Designing a minibinder against a plasmid stabilization protein

A phenylalanine on one strand of the target lies amid a mixed surface, near a glycine-rich loop and several arginines. The target is a plasmid stabilization system protein from Hyphomicrobiales, and the binder is an 87-residue helical minibinder.

Target sequence: MAVIFAPAAAQDVEEISDYIHAENPAAGRRFIAALRERCSRIADVPHGGVPRPTLWPGLRSFAFHRYVIFYTTDGDEVRVERVLHGARDTQWLLNSTPPCLVGLEHS

Starting binder: MSKKEKRNRRRVRDLKTDVQEVQETLEYALKFIKSKKQKKLAKETEKLIKEFKKLVKKYGKNPTDEQIEELDEAYDKITEAFFKLVQ

The two are predicted to dock like this:
Amino acid sequence: MAVIFAPAAAQDVEEISDYIHAENPAAGRRFIAALRERCSRIADVPHGGVPRPTLWPGLRSFAFHRYVIFYTTDGDEVRVERVLHGARDTQWLLNSTPPCLVGLEHS
Amino acid sequence: MSKKEKRNRRRVRDLKTDVQEVQETLEYALKFIKSKKQKKLAKETEKLIKEFKKLVKKYGKNPTDEQIEELDEAYDKITEAFFKLVQ
């Protein structure tokens, strides 16, 4: 199954990588490799993450180290929507409007 | 409440939320775990989660900086065990 990163998720990963690299560049590189491998494992078992339907329809979460990977799947691909710093970044989760609801609200 | 007390209360709340996320991820991952080694790591992770929850209850709502550090270390152990399980 294919894995793609939404623009916001790619930004999240870049910010996490920069934070870790500031302390230890090698640790930053290892984290990115481990994160990409975890996302590949999610694609192997896409229904293994926790359903978060009250947040966004079809959204699932998977804890990874000190972060949470949020993703959707349509059976053909896994789309990583965000990679957040747990509860510190829950403002996105609490204040976000799912894409389908945003389409209805704005259409 | 002082700035320090507000920070520590927020940290406890955040740690509880983060541990709950690991616990829920573990619950769903168990549906797909087949090996004896993975099941053993899952049980160890559950034990570490239980120990974390006991510390939170013991320390209450206004833990000291040292107690926050102990909670952080307990959370690190949980994430390390869970990472070995799911990698």

All structures and outcomes here are a prediction model's reading of the interface, not laboratory measurements.

The binder's first helix runs from the target's Ala87 past its Phe62 to the loop around its Gly48, while the third helix reaches target Arg66 and Arg38. Each mutant is compared with the baseline, the best design up to that point. Residues belong to the binder unless marked as the target's.

1. What does Ala29→Pro/Tyr75→Arg do? It is predicted to diminish binding, and the baseline stays. Ala29 grazed target Gly48 and Tyr75 lay against target Arg66, but the mutant cannot be placed reliably. Proline may distort helix 1, and the new arginine may repel the target's.

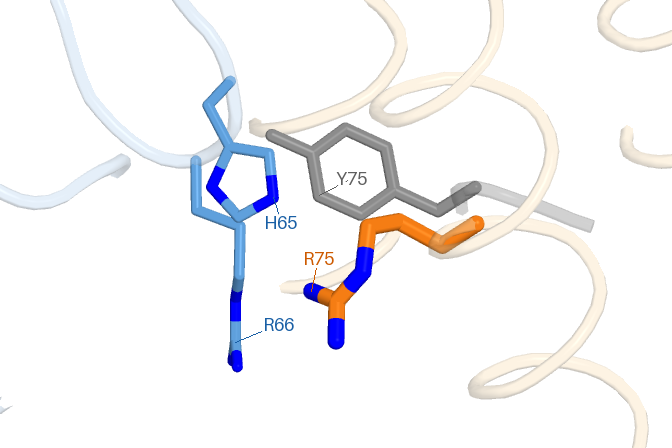
Tyr75→Arg near target His65 and Arg66, with the old side chain gray, the new one orange and target residues blue. Here and below, any dashes link polar atoms that lie close in one sampled model; only those that persist from model to model count as bonds in the text.

2. How does Glu21→Met/Gln87→Met fare? The modelled interface deteriorates, so neither substitution is kept. Glu21 formed a salt bridge with target Arg52 and a hydrogen bond with target Ser61, while terminal Gln87 only brushed target Arg38 and Arg41. Methionine suits such polar partners poorly, though the uncertain pose leaves the cause open.

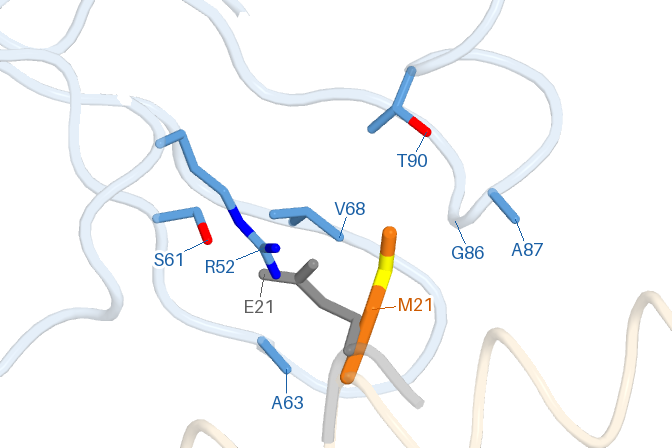
Glu21→Met beside target Arg52, Ser61 and Val68.

3. What comes of Ala29→Lys/Phe82→Met? The pair is expected to reduce affinity and is dropped. No dependable pose emerges. Phe82 covered target Phe62 and Ala63, perhaps better than flexible methionine can, and Lys29 would bring charge to a spot beside target Gly48.

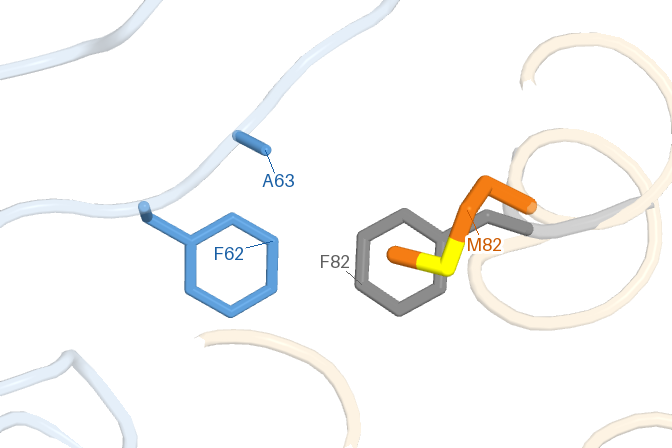
Phe82→Met by target Phe62 and Ala63, overlaid on the earlier pose.

4. And Tyr28→Val/Val86→Gln? Predicted binding is about unchanged, and the baseline stands. Valine touches target Gly48 and Val50, where tyrosine spanned target Gly49 to Pro51. Gln86 leaves target Arg38 and Phe62 but hydrogen-bonds to target Arg41 and the backbone of target Ala63 and His65. Gains and losses may cancel.

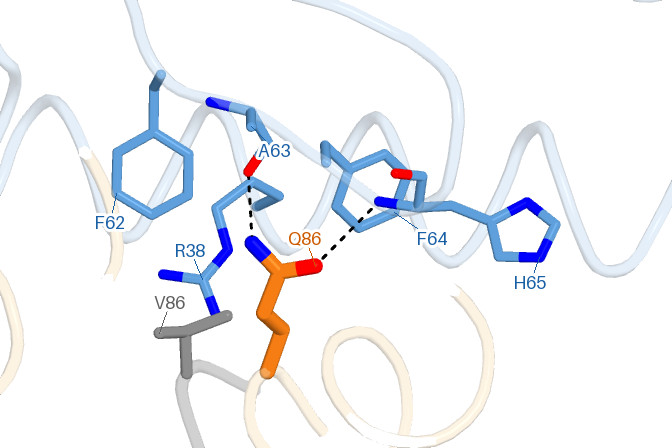
Val86→Gln among target Arg38, Phe62, Ala63, Phe64 and His65.

5. What follows from Arg11→Tyr/Val22→Leu/Phe83→Pro? Affinity is expected to fall, and the mutant, whose placement is unclear, is set aside. Tyr11 removes a positive charge near target Arg66. However, leucine may crowd target Ala63, which Val22 touched, and proline puts a helix breaker where Phe83 met target Phe64.

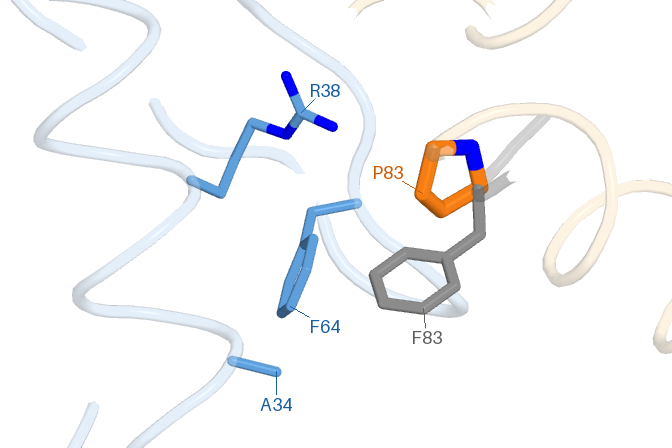
Phe83→Pro near target Ala34, Arg38 and Phe64.

6. What about Asp18→His/Tyr28→Ser/Thr79→Ser? The modelled interface improves, making this the baseline. Asp18 met target Gly86 and Ala87; histidine keeps both, reaches target Arg66 and hydrogen-bonds to the backbone of target His65. Ser28 trades ring packing for a hydrogen bond to the target's Gly48 backbone, and Ser79 eases away from target His65. The whole binder also shifts, so no single substitution can claim the gain.

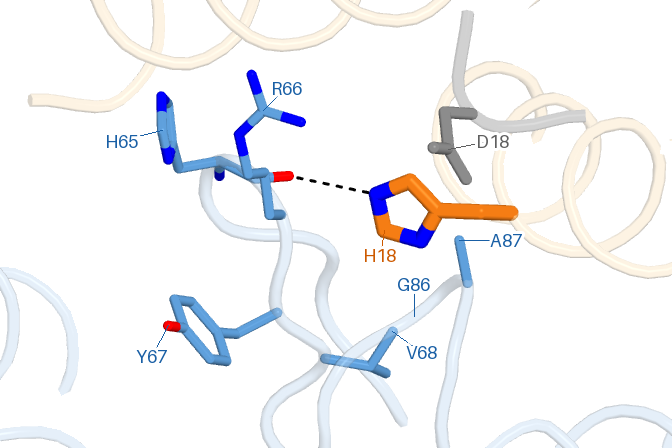
Asp18→His among target His65, Arg66, Gly86 and Ala87.

7. Where does Asp14→Pro/Phe32→Leu/Tyr75→Val lead? It is predicted to diminish binding sharply and is discarded. Asp14 hydrogen-bonded to target Thr90, Phe32 rested on target Val45 and Gly48, and Tyr75 touched target Ala87. Losing both rings while adding a helical proline plausibly explains why no convincing complex forms.

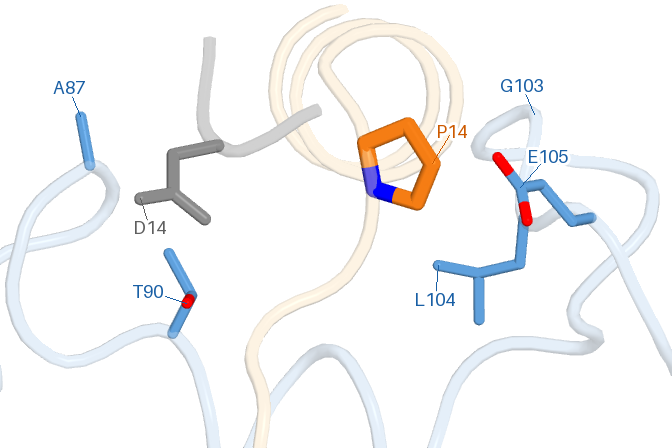
Asp14→Pro near target Ala87 and Thr90, overlaid on the earlier pose.

8. How does Arg11→Lys/Ser28→Tyr compare? It is predicted to boost binding greatly, and both substitutions are carried forward. Lys11 gives up arginine's hydrogen bond to the target's Ala87 backbone. Tyr28 exchanges serine's backbone bond for contact with target Gly49, Val50 and Pro51. The pose shifts again, bringing Phe32 to target His47 and Asp72 into a salt bridge with target Arg66, so the benefit may be spread widely.

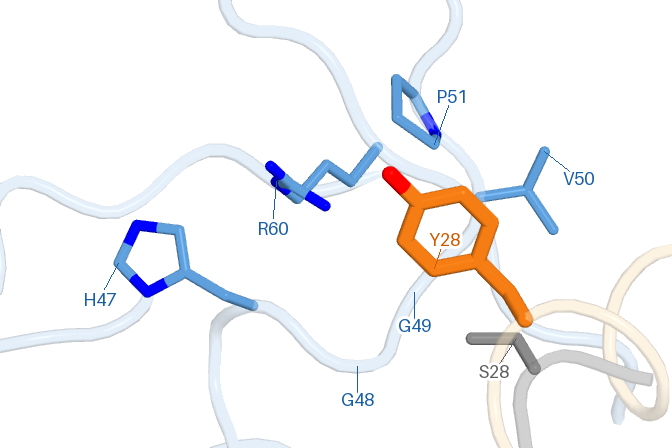
Ser28→Tyr beside target Gly48, Gly49, Val50 and Pro51.

9. What happens with Glu21→Ala/Glu24→Arg/Tyr28→Phe? The modelled interface deteriorates severely, leaving the baseline in place. Both glutamates paired with target Arg52; now one is gone and the other has reversed charge. That seems likelier to explain the unresolved pose than the hydroxyl lost from Tyr28.

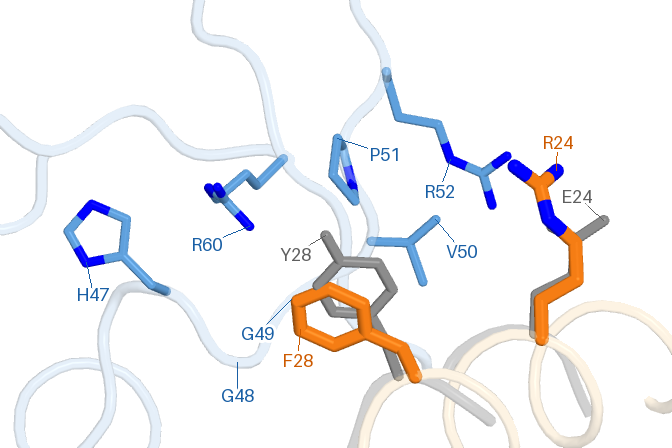
Tyr28→Phe and Glu24→Arg near target Val50, Pro51 and Arg52, overlaid on the earlier pose.

10. What does Phe32→Tyr do alone? It is expected to enhance affinity and joins the baseline. Both rings lie against target Val45, His47 and Gly48, so the contacts do not explain the gain. The hydroxyl may suit a partly exposed edge of the interface.

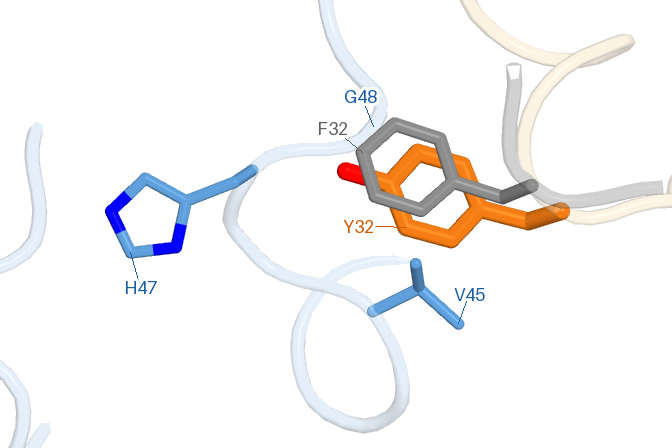
Phe32→Tyr against target Val45, His47 and Gly48.

11. What is the effect of Glu24→Gln/Asp72→Arg? Expected affinity drops steeply, and the mutant is not retained. Glu24 formed a salt bridge with target Arg52, as Asp72 did with target Arg66. Neutralizing one acid and reversing the other probably spoils the charge match, and the binder finds no settled position.

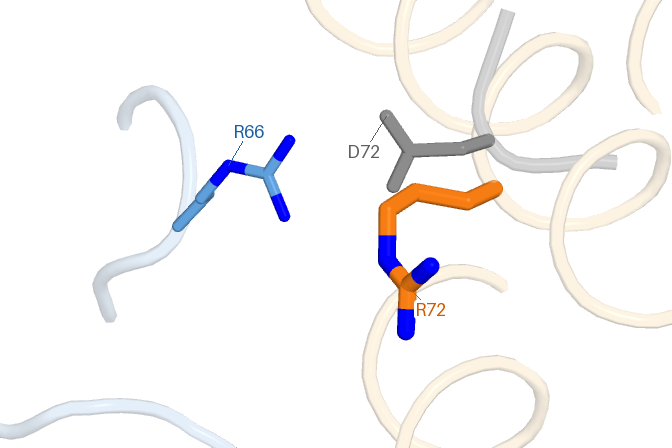
Asp72→Arg next to target Arg66.

12. How about Thr17→Ile/Tyr28→Ser/Ala29→Leu? This set is predicted to boost binding and becomes the baseline. Ile17 meets target Ala87, as threonine did. Ser28 replaces the ring with hydrogen bonds to the backbone of target Gly48 and Gly49, still touching target Val50. Leu29 reaches target Phe62, which alanine could not. Glycines leave backbone accessible, so a small polar residue beside a larger hydrophobic one may fit well.

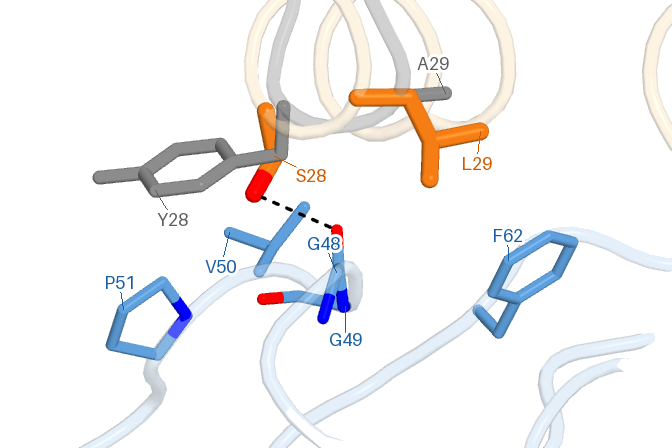
Tyr28→Ser and Ala29→Leu by target Gly48, Gly49, Val50 and Phe62.

13. Does Asp14→Glu/Tyr59→Phe matter? The modelled interface holds about level, so the baseline is kept. Glu14 still touches target Ala87 and adds a salt bridge to target Arg88, without evident benefit. Position 59, in helix 2, has no lasting target contact with either ring.

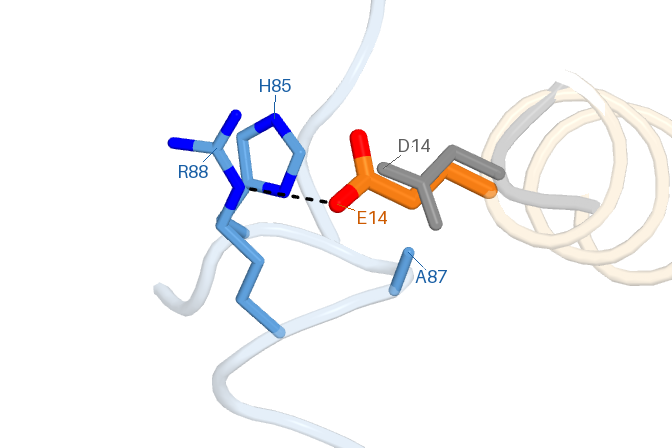
Asp14→Glu near target His85, Ala87 and Arg88.

14. What results from Ile17→Val/Leu29→Ile/Phe82→Arg? A large loss of affinity is expected, and nothing is carried forward. Ile17 met target Ala87, while Leu29 and Phe82 both leaned on target Phe62. The new pose is uncertain, but reshaping one of these nonpolar partners and charging the other could undo that cluster.

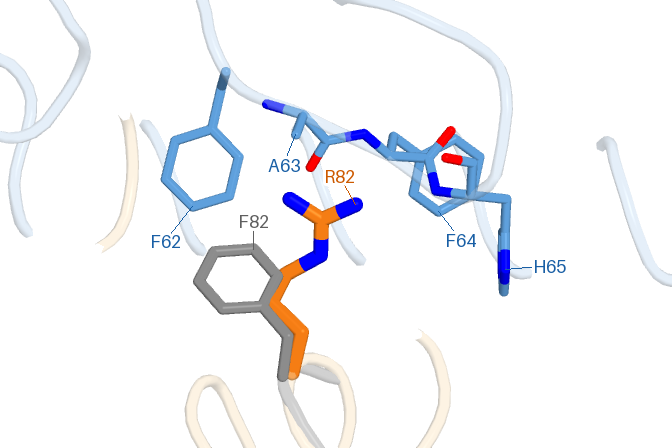
Phe82→Arg by target Phe62, Ala63 and His65, overlaid on the earlier pose.

15. And Ser28→Asn/Leu29→Ile/Asp72→Ser? It is predicted to diminish binding substantially, so the baseline remains. Asn28 keeps serine's contacts and adds a hydrogen bond to the target's His47 backbone. Yet Ile29 no longer reaches target Phe62, and Ser72 offers target Arg66 a hydrogen bond in place of a salt bridge. These losses may outweigh the extra bond.

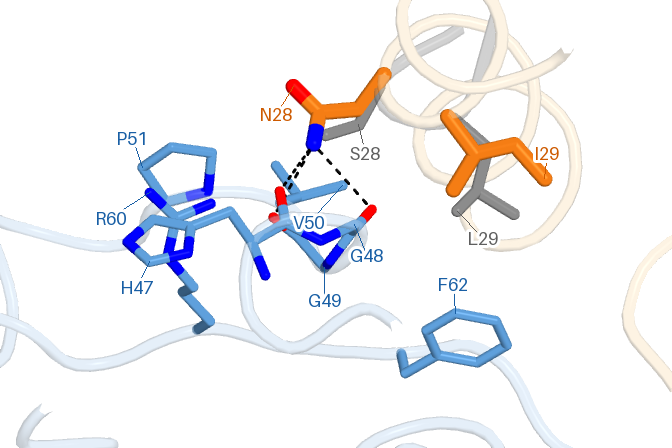
Ser28→Asn and Leu29→Ile near target His47, Gly48, Gly49 and Phe62.

16. What does Glu21→Tyr/Ser28→Asp/Phe82→Tyr bring? The modelled interface deteriorates badly, with no trustworthy pose, and the mutant is dropped. Tyr21 puts bulk where glutamate met target Arg52 and Val68. Aspartate cannot donate hydrogen bonds to the loop backbone as serine can, and Tyr82 adds a hydroxyl near target Phe62. Any of these could contribute.

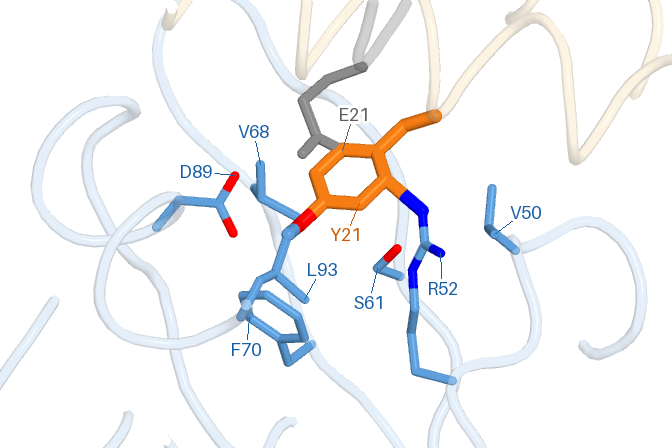
Glu21→Tyr among target Arg52, Ser61, Val68 and Phe70.

17. What does Asp14→Glu do by itself? Expected affinity stays much the same, and Asp14 remains. Either acid touches target Ala87. The salt bridge to target Arg88 does not reappear, suggesting that it is not a firm feature.

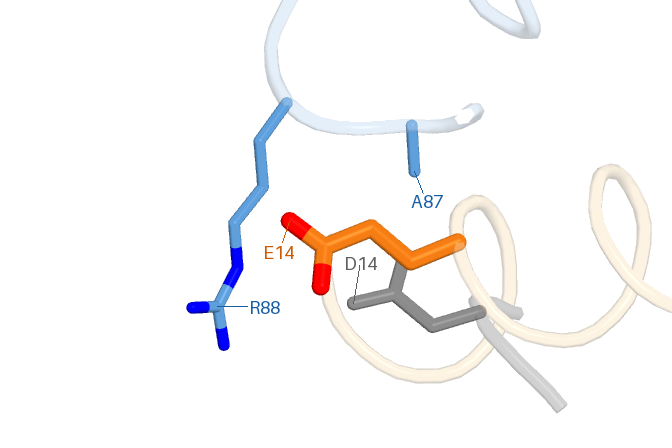
Asp14→Glu beside target Ala87 and Arg88.

18. How does Glu21→Asn/Phe83→Thr turn out? The pair is expected to enhance affinity and enters the baseline. Asn21 keeps contact with target Val68 but loses the salt bridge to target Arg52, which Glu24 still engages. Thr83 skims target His65, whereas Phe83 had no steady partner by this stage. The contacts do not account for the gain, though shedding an idle hydrophobic ring may help.

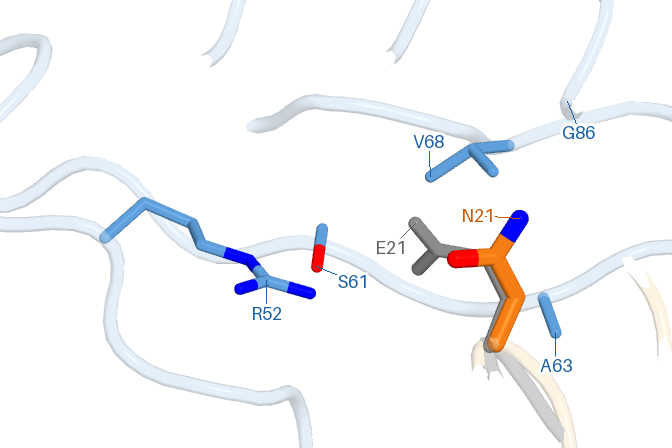
Glu21→Asn near target Arg52, Ser61 and Val68.

19. What changes with His18→Ser/Val22→Ile? Predicted binding hardly moves, and the baseline is retained. Ser18 loses histidine's contact with target Gly86 and Ala87 and only grazes target Arg66; Ile22, like valine, just brushes target Ala63. Elsewhere, Leu15 meets target Arg66 and Thr83 hydrogen-bonds to target Arg38, perhaps offsetting the bonds that Asp76 and Val86 lose to those arginines.

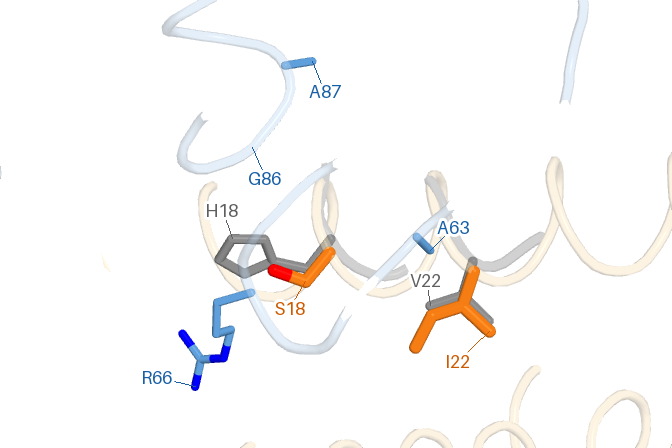
His18→Ser and Val22→Ile by target Ala63, Arg66, Gly86 and Ala87.

The best design overall is mutant 18, which has a confidently modelled interface and is predicted to bind far better than the start. It carries Arg11→Lys/Thr17→Ile/Asp18→His/Glu21→Asn/Tyr28→Ser/Ala29→Leu/Phe32→Tyr/Thr79→Ser/Phe83→Thr.

Final binder: MSKKEKRNRRKVRDLKIHVQNVQETLESLLKYIKSKKQKKLAKETEKLIKEFKKLVKKYGKNPTDEQIEELDEAYDKISEAFTKLVQ

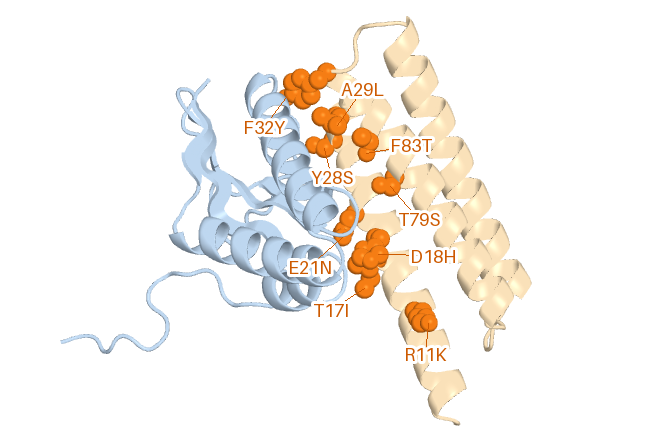
The final complex, with the target pale blue, the binder pale orange and side chains that differ from the start as orange spheres.

What does this target want from a binder? The predictions favor a nonpolar cluster around target Phe62, built from Leu29, Phe82 and Val86, with Thr25 also hydrogen-bonding to the target's Ala63 backbone. At the glycine-rich loop they favor tyrosine at binder position 32, the only gain traced to a single substitution. Position 28 can use a ring or a small hydrogen-bond donor, with serine preferred in the company of Ile17 and Leu29.

They also favor acids facing the target's arginines: Glu24 for target Arg52, and Asp72 and Asp76 for target Arg66, which Tyr75 also lies against. Binder position 21 accepts neutral asparagine. Asp14, Ile17 and His18 cover target Ala87, though positions 14 and 18 allow some variation.

The predictions argue against prolines in the contacting helices, positive charges facing target arginines, isoleucine at binder position 29 and replacement of Phe82. Each was tried only alongside other substitutions, so these cautions are inferences.